Designing a minibinder against a haloacid dehalogenase

An arginine stands in a loop at the edge of the site, beside a strand of valines and leucine flanked by two helices rich in charged residues. The target is a haloacid dehalogenase from Actinopolyspora, and the binder is a helical protein of 72 residues. All structures and binding outcomes here come from computer prediction, and none from a laboratory measurement.

Target sequence: MRTALSALVTDYGGVLDDHGTEQPGARAPLLVRLGELRERGVATALLSNGNSVPPEVADAGVLDVMVLSAEVGTSKPDPAIYHLTAEFLGVSPRNCVFVDDVARNVSAAVRTGMVGVLHRDVASTLDELAVLFE

Starting binder: MSEEEEDEESYIELAIEYADQVEEFLSNGNYEEAKEAIEDFKEVMSKITDEIIYQALYLIFLFVAKKLERKL

Here is the predicted structure of the unmutated complex.
């Protein structure tokens, strides 16, 4: 049995705000999944190159850590922000799954030892997360 | 950054792009192209010397290979 993946680090833009085929008014599917994983004991973080978090995400109660590049002075794809995020979560990068829709950001996460997931669509990402966190 | 370290960074980027291509080919029913992209992924992954990075990429390889297997 491999050492457990115990944390999920995700982007907001193009990932958590992707509604896929869900009806208007429903919570974004990946935001729902994030909460489900957190209830199972997975540590959860937002890692965004933006400078704010929408209240809908911040108040959802699904994130243990929120890392914004504007607040920490470094950004994706700089390896420092991935290490800082893992440190805030209290885990090693090798225990993290990282989800982002920008290939360069995913590659940088892999370089630090995280398992990288390039987000294309909600169904594919949910499928991959189910396998990684079984 | 040494030339060998720069090459490994490029291999990681290629691996992520090949995994993305596998997903795209599978969604379009292009199973032969998906097989070729998986082989390209394997080749690039074989050039990775850092064991932790290799293991992270290997998990992604298993995912895309299993997904192709289910389509066949």
């Amino acid at each position: 049995m491999r050492t457990a993946l115990s944390a999920l680090v995700t982007d907001y833009g193009g990932v958590l705000d992707d509604h896929g085929t869900e009806q208007p008014g429903a919570r974004a599917p990946l935001l729902v999944r994030l909460g489900e994983l957190r209830e199972r004991g997975v540590a959860t973080a937002l890692l965004s190159n933006g400078n704010s978090v929408p209240p809908e995400v911040a108040d959802a109660g699904v994130l243990d850590v929120m890392v914004l590049s504007a607040e920490v002075g470094t950004s994706k794809p700089d390896p420092a922000i991935y290490h800082l995020t893992a440190e805030f979560l209290g885990v090693s990068p090798r225990n993290c799954v990282f989800v982002d829709d920008v290939a360069r950001n995913v590659s940088a996460a892999v370089r630090t030892g995280m398992v990288g997931v390039l987000h294309r669509d909600v169904a594919s990402t949910l499928d991959e997360l189910a396998v990684l966190f079984e | 950054m040494s030339e060998e370290e720069e090459d490994e960074e490029s291999y990681i980027e290629l691996a992520i792009e090949y995994a993305d291509q596998v997903e795209e080919f599978l969604s379009n029913g292009n199973y032969e192209e998906a097989k070729e992209a998986i082989e390209d992924f394997k080749e690039v992954m074989s050039k990775i010397t850092d064991e932790i990075i290799y293991q992270a990429l290997y998990l992604i390889f298993l995912f895309v290979a299993k997904k192709l297997e289910r389509k066949l």

That arginine is the target's R120, which starts out in a salt bridge with binder D20. Further along the binder's first helix, I12 and I16 lie against the target helix bearing V106, S107, V110 and R111. On the binder's third helix, A56 and I60 cover target V115, while F63 meets target D127, E128 and V131. Each mutant is made from the best design so far, and all replacements are in the binder.

Mutant 1. Would E8D, E24I and L59R together be expected to mature affinity? Result: No, predicted affinity erodes. Beforehand, E8 has no lasting contact, E24 rests on target R120, and L59 grazes target R2, L5, V115 and L132. The mutant cannot be placed reliably on the target. A charge near that mostly nonpolar patch may be unwelcome, but the three effects cannot be separated.

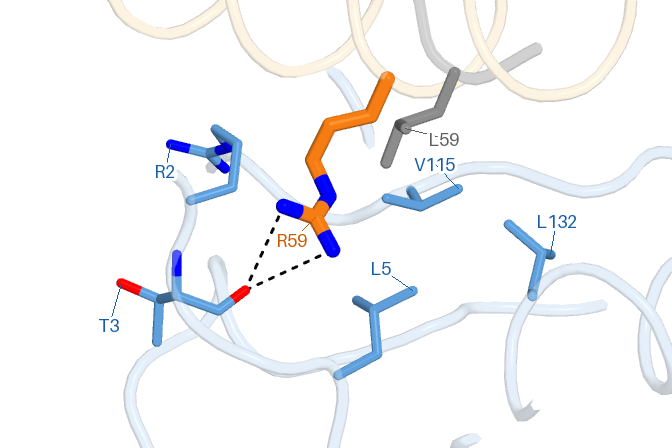
L59R near target L5, V115 and L132, with the old side chain gray, the new one orange and target residues blue. Each close-up shows one of several predicted models, with close polar atoms joined by dashes; the description keeps to bonds found in a majority of the models.

Mutant 2. Is the I16V version predicted to bind better than the best design so far? Result: Yes, it is a far better binder in the model, and is carried forward. In the first helix, I16 lies against target V106, S107 and L118, whereas valine keeps only the first two. Binder E23 also loses a hydrogen bond to target S124. Lost contacts do not explain a gain, though the shorter side chain may let the helix settle more comfortably.

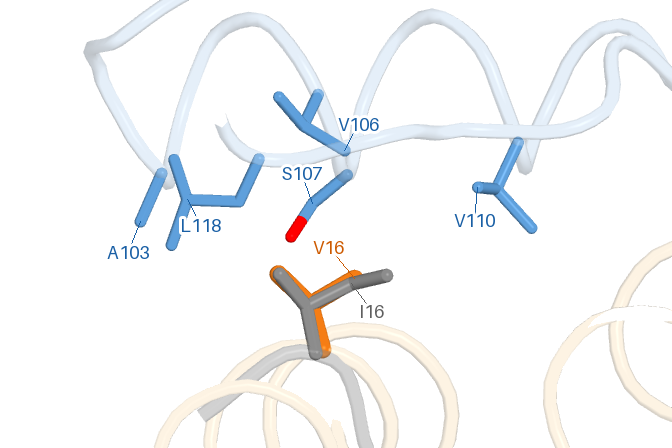
I16V beside target V106, S107 and L118.

Mutant 3. Is computed binding diminished with E24Q, M45V and R70K? Result: Yes, it is predicted to be greatly diminished. Of the original residues, only E24 holds a steady contact, with target R120, and the mutant has no dependable binding position. Removing an acid beside an arginine could hurt, as could altering M45 in the binder's second helix.

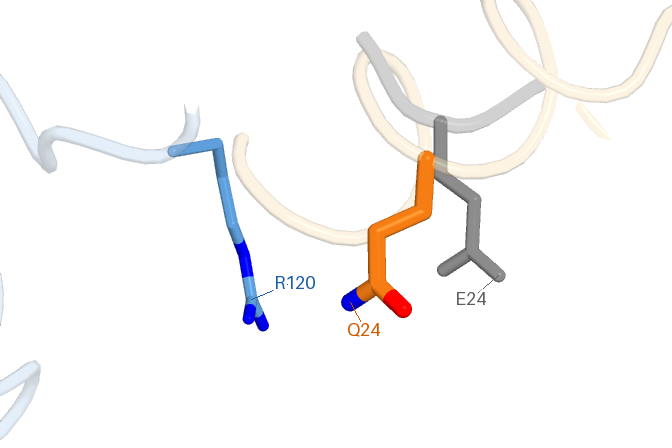
E24Q next to target R120.

Mutant 4. Does the E17D, F63S and R70P mutant retain, exceed or fall short of the best design so far? Result: Its predicted binding falls far short. F63 lies across target D127, E128 and V131, while E17 and R70 have no regular partners. The model finds no convincing complex afterward. Proline may disrupt the end of the third helix, so the loss cannot be pinned on shrinking F63.

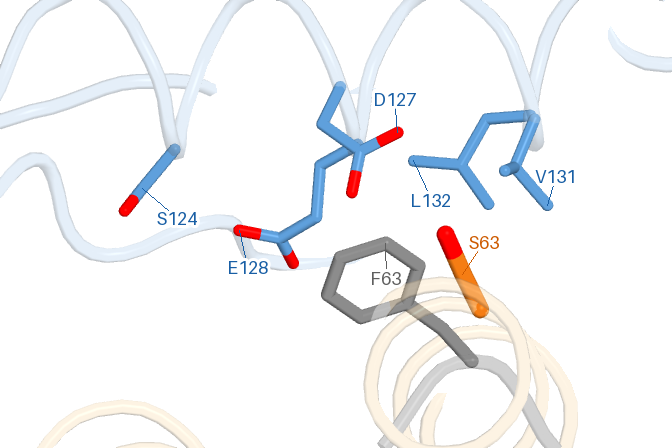
F63S near target D127, E128 and V131, with the mutant overlaid on the earlier design's pose.

Mutant 5. Do E23K, L59A and F63W reduce predicted affinity? Result: Yes, it seems to decrease sharply. K23 turns a repulsion from target E128 into a salt bridge, and W63 adds a hydrogen bond to target D127. However, A59 only brushes target L132, where leucine sat firmly. Binder A56 and I60 also leave target V115, and I52 leaves G113. The new polar bonds apparently fail to make up for this loosened packing.

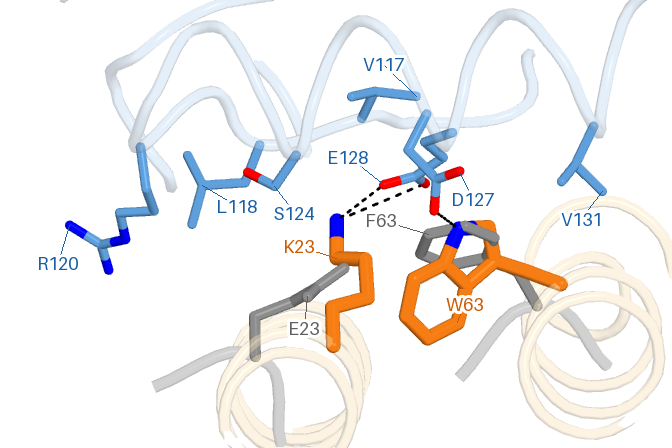
F63W and E23K near target D127, E128 and V131.

Mutant 6. Would I60R count as an affinity-maturing replacement in the model? Result: No, computed affinity erodes severely. I60, in the third helix, covers target V115, and with arginine there the binder finds no trustworthy placement. In this design, the surroundings may leave no suitable room for a long, charged side chain.

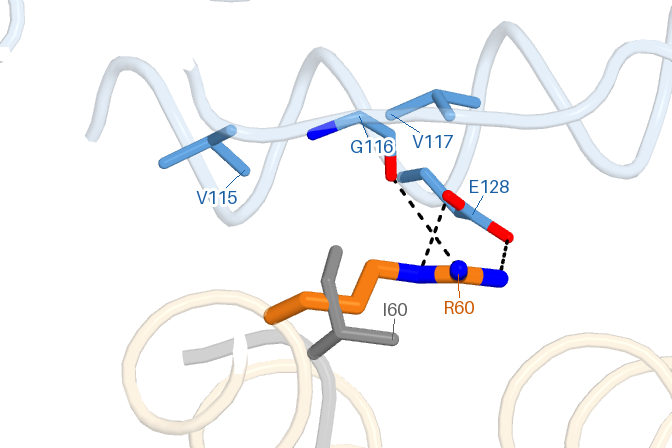
I60R by target V115, G116, V117 and E128.

Mutant 7. Do E51K, I60V and K67S make a better predicted binder? Result: No, they make a much poorer one in the model. I60 sits on target V115, while E51 skims target M1 and K67 skims S124 and D127. No reliable complex emerges for the mutant. Thinner cover over V115 is one possible cause, but it is not tested alone.

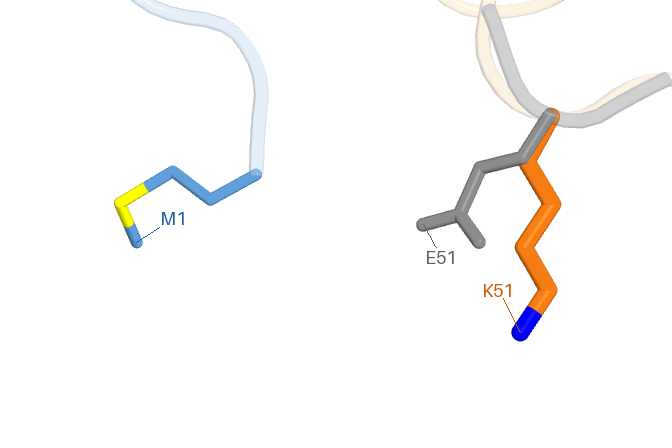
E51K near target M1, superimposed on the earlier design's pose.

Mutant 8. Is modelled binding diminished by I12R, Q55D and F63H? Result: Yes, it is predicted to drop steeply. All three originals touch the target: I12 at S107, V110 and R111, Q55 at M1 and R2, and F63 at D127, E128 and V131. The mutant's position is uncertain. Arginine at 12 would bring like charge toward R111, which may contribute.

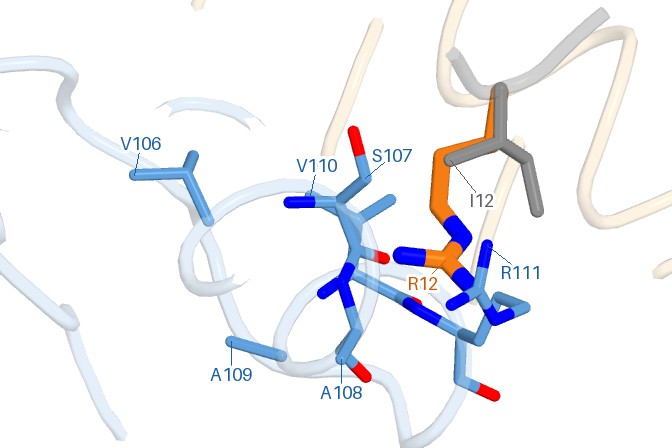
I12R beside target S107, V110 and R111, shown in the earlier design's pose.

Mutant 9. With E24N, Q55V and R70Y, is binding expected to hold, rise or fall? Result: The prediction falls far short of the best design so far. E24 originally leans on target R120 and Q55 on target M1 and R2, with R70 unengaged. Again the binder cannot be placed with confidence. Every mutant replacing E24 shares this fate, which hints that the acid matters, although each carries other replacements.

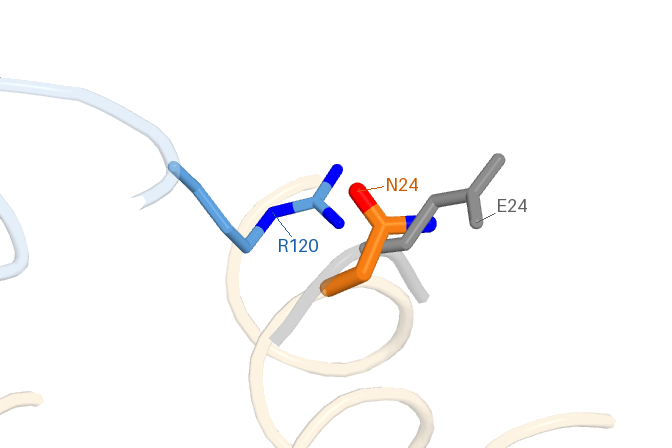
E24N near target R120, laid over the earlier design's pose.

Mutant 10. Do E17L, A37S and F63A lower computed affinity? Result: No, predicted affinity increases, and all three are kept. A63 rests on target V131 and L132, giving up the ring's contacts with the acidic D127 and E128. L17 newly grazes target A103, and position 37 stays off the interface. Binder V16 reaches target L118, L59 reaches V115 and K67 reaches D127, although E13 loses a salt bridge to R111 and I52 leaves G113. Removing the ring may let the third helix reseat, but no replacement earns sole credit.

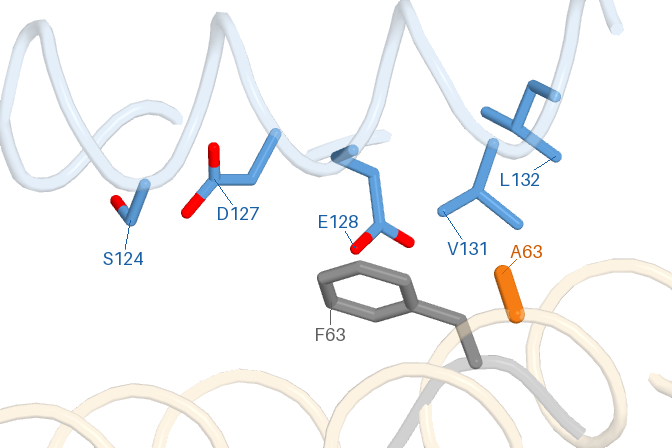
F63A facing target D127, E128, V131 and L132.

Mutant 11. Would D20A be expected to improve affinity? Result: No, modelled affinity erodes. D20 touches target L118 and forms a salt bridge with R120. Alanine touches both and makes a backbone hydrogen bond to R120, but cannot pair with its charge. The lost salt bridge is the likely cost.

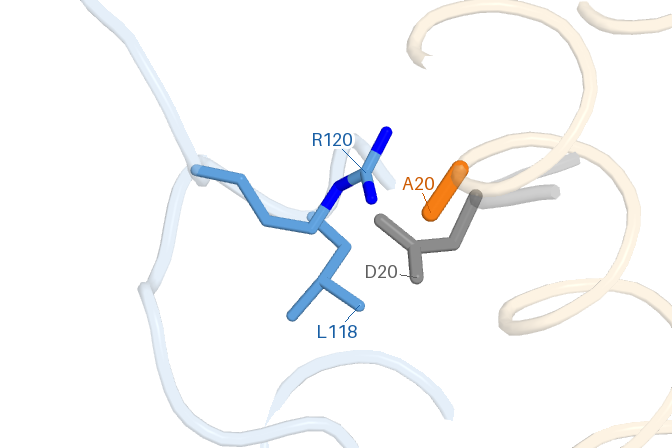
D20A beside target L118 and R120.

Mutant 12. Is the I12L version a better binder in the model? Result: No, it is predicted to be poorer. Leucine keeps target V110 and R111 but lets go of S107. Binder V16 loses target L118 and A63 loses V131, while Q55 gains a hydrogen bond to R94. Since the two side chains are the same size, isoleucine's branching seems to fit this helix surface better.

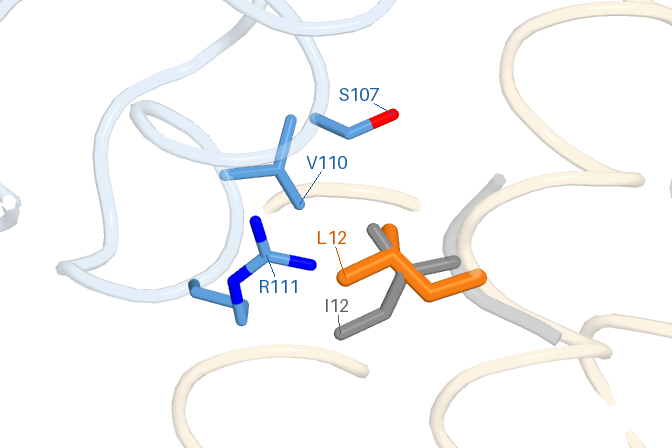
I12L against target S107, V110 and R111.

Mutant 13. Is predicted binding diminished with E51H, V64T and K66Q? Result: Yes, the computed loss is large. Position 51 has no steady partner either way, and position 64 still just reaches target E128. K66 lies on target V131, whereas glutamine only brushes V131 and E134. Losing a positive charge near this acidic stretch may matter, but such small contact changes hardly explain the size of the drop.

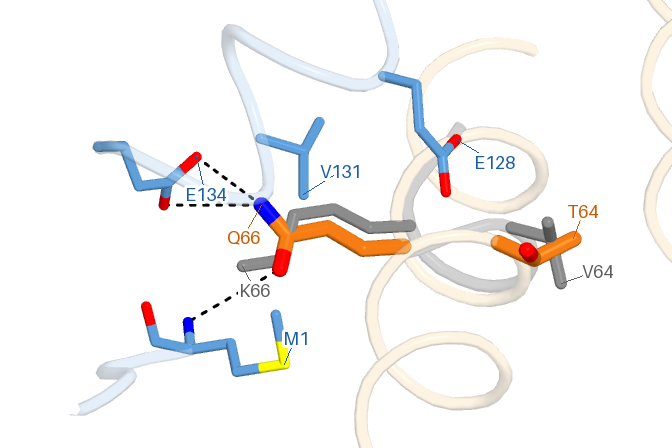
K66Q and V64T near target E128, V131 and E134.

Mutant 14. Does the E23G, S27H and I60R mutant match, exceed or trail the best design so far? Result: Its predicted binding exceeds it, and all three replacements go forward. G23 removes an acid close to target E128, while H27 loses serine's faint touch on D121. R60 keeps isoleucine's contact with target V115 and adds a hydrogen bond to the G116 backbone and a salt bridge with E128. Binder K67 now pairs with target D127, though V16 loses S107 and L118, and A63 loses V131. Since I60R alone fares badly in mutant 6, the smaller residues now at 23 and 63 may be what accommodates it.

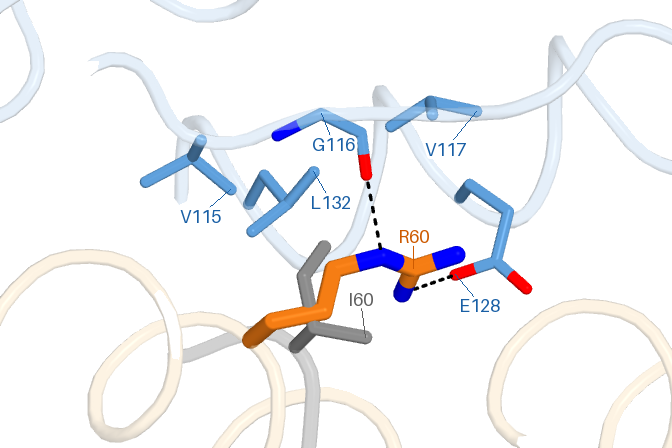
I60R among target V115, G116 and E128.

Mutant 15. Does G23A reduce modelled affinity? Result: Yes, it is predicted to decrease sharply. Glycine lightly touches target R120 and E128, and alanine only E128. Binder E13 and V16 gain target S107, and L17 settles on A103. In the third helix, however, A56 loses target G113, L59 loses L5 and R60 loses V115. One added methyl group may be enough to tilt the binder.

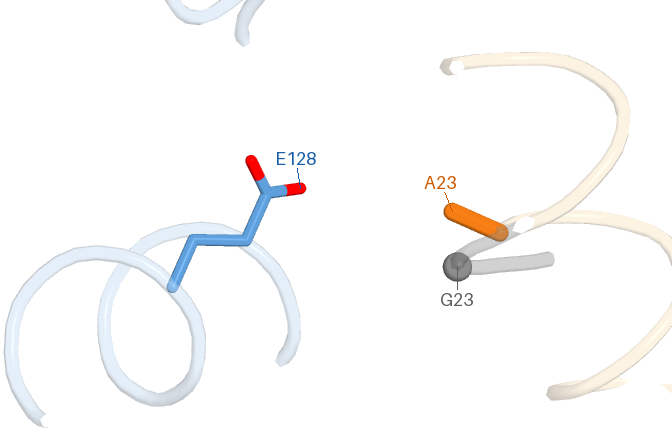
G23A near target E128.

Mutant 16. Would E13V, D20N and A56N be expected to mature affinity? Result: No, computed affinity erodes. V13 trades a salt bridge with target R104 for contact with S107. N20 gives up the R120 salt bridge, making hydrogen bonds involving the backbone with L118 and R120. N56 bonds to the target's G113 backbone and touches M114 and V115. Among other shifts, binder L59 leaves target L5 and V115, and R60 loses its G116 bond. The new hydrogen bonds seem an insufficient return for the lost charge pairs and packing.

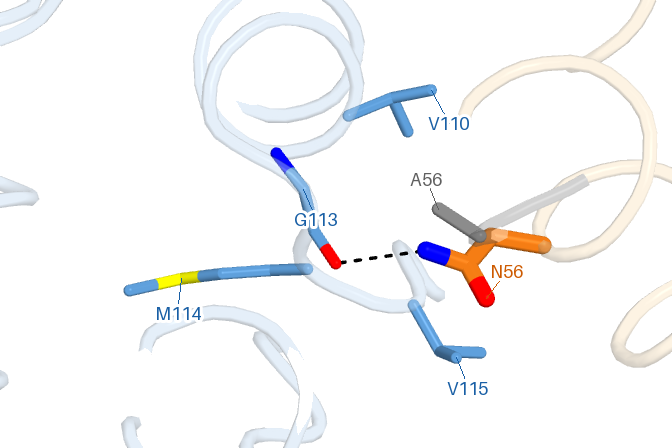
A56N beside target G113, M114 and V115.

The best design overall is mutant 14, which carries I16V, E17L, E23G, S27H, A37S, I60R and F63A. It is predicted to bind far better than the start, with a confidently modelled interface.

Final binder: MSEEEEDEESYIELAVLYADQVGEFLHNGNYEEAKESIEDFKEVMSKITDEIIYQALYLRFLAVAKKLERKL

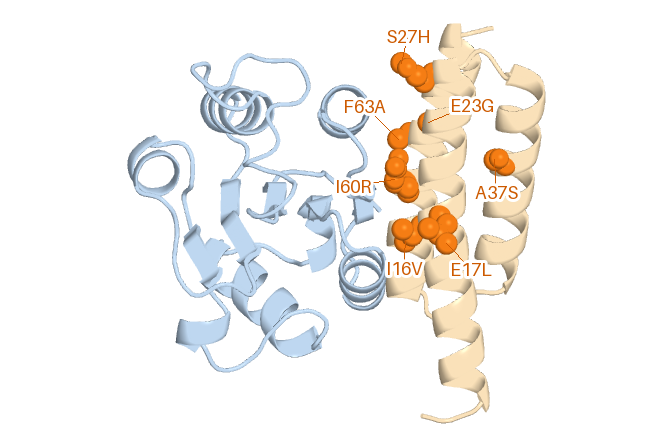
The final complex, with the target pale blue, the binder pale orange and side chains that differ from the start as orange spheres.

On the binder's first helix, the predictions favor isoleucine over leucine at 12, against target S107, V110 and R111, and valine over isoleucine at 16, against V106. They favor aspartate at 20 for target R120, and glycine at 23 in the final setting. Acids at 9 and 13 pair with target R104, the former also with R111, and E24 rests on R120, though none of these is tested alone.

On the third helix, the favored arrangement has nonpolar A56, L57, L59 and A63 over target G113, V110, V115 and L132, respectively. Basic residues at 60, 66, 67 and 70 meet the target's acidic D127, E128 and E134, with arginine at 60 favored only alongside other changes. The predictions argue against neutralizing D20, adding even a methyl group to G23, or gaining polar bonds at the expense of packing on target V115.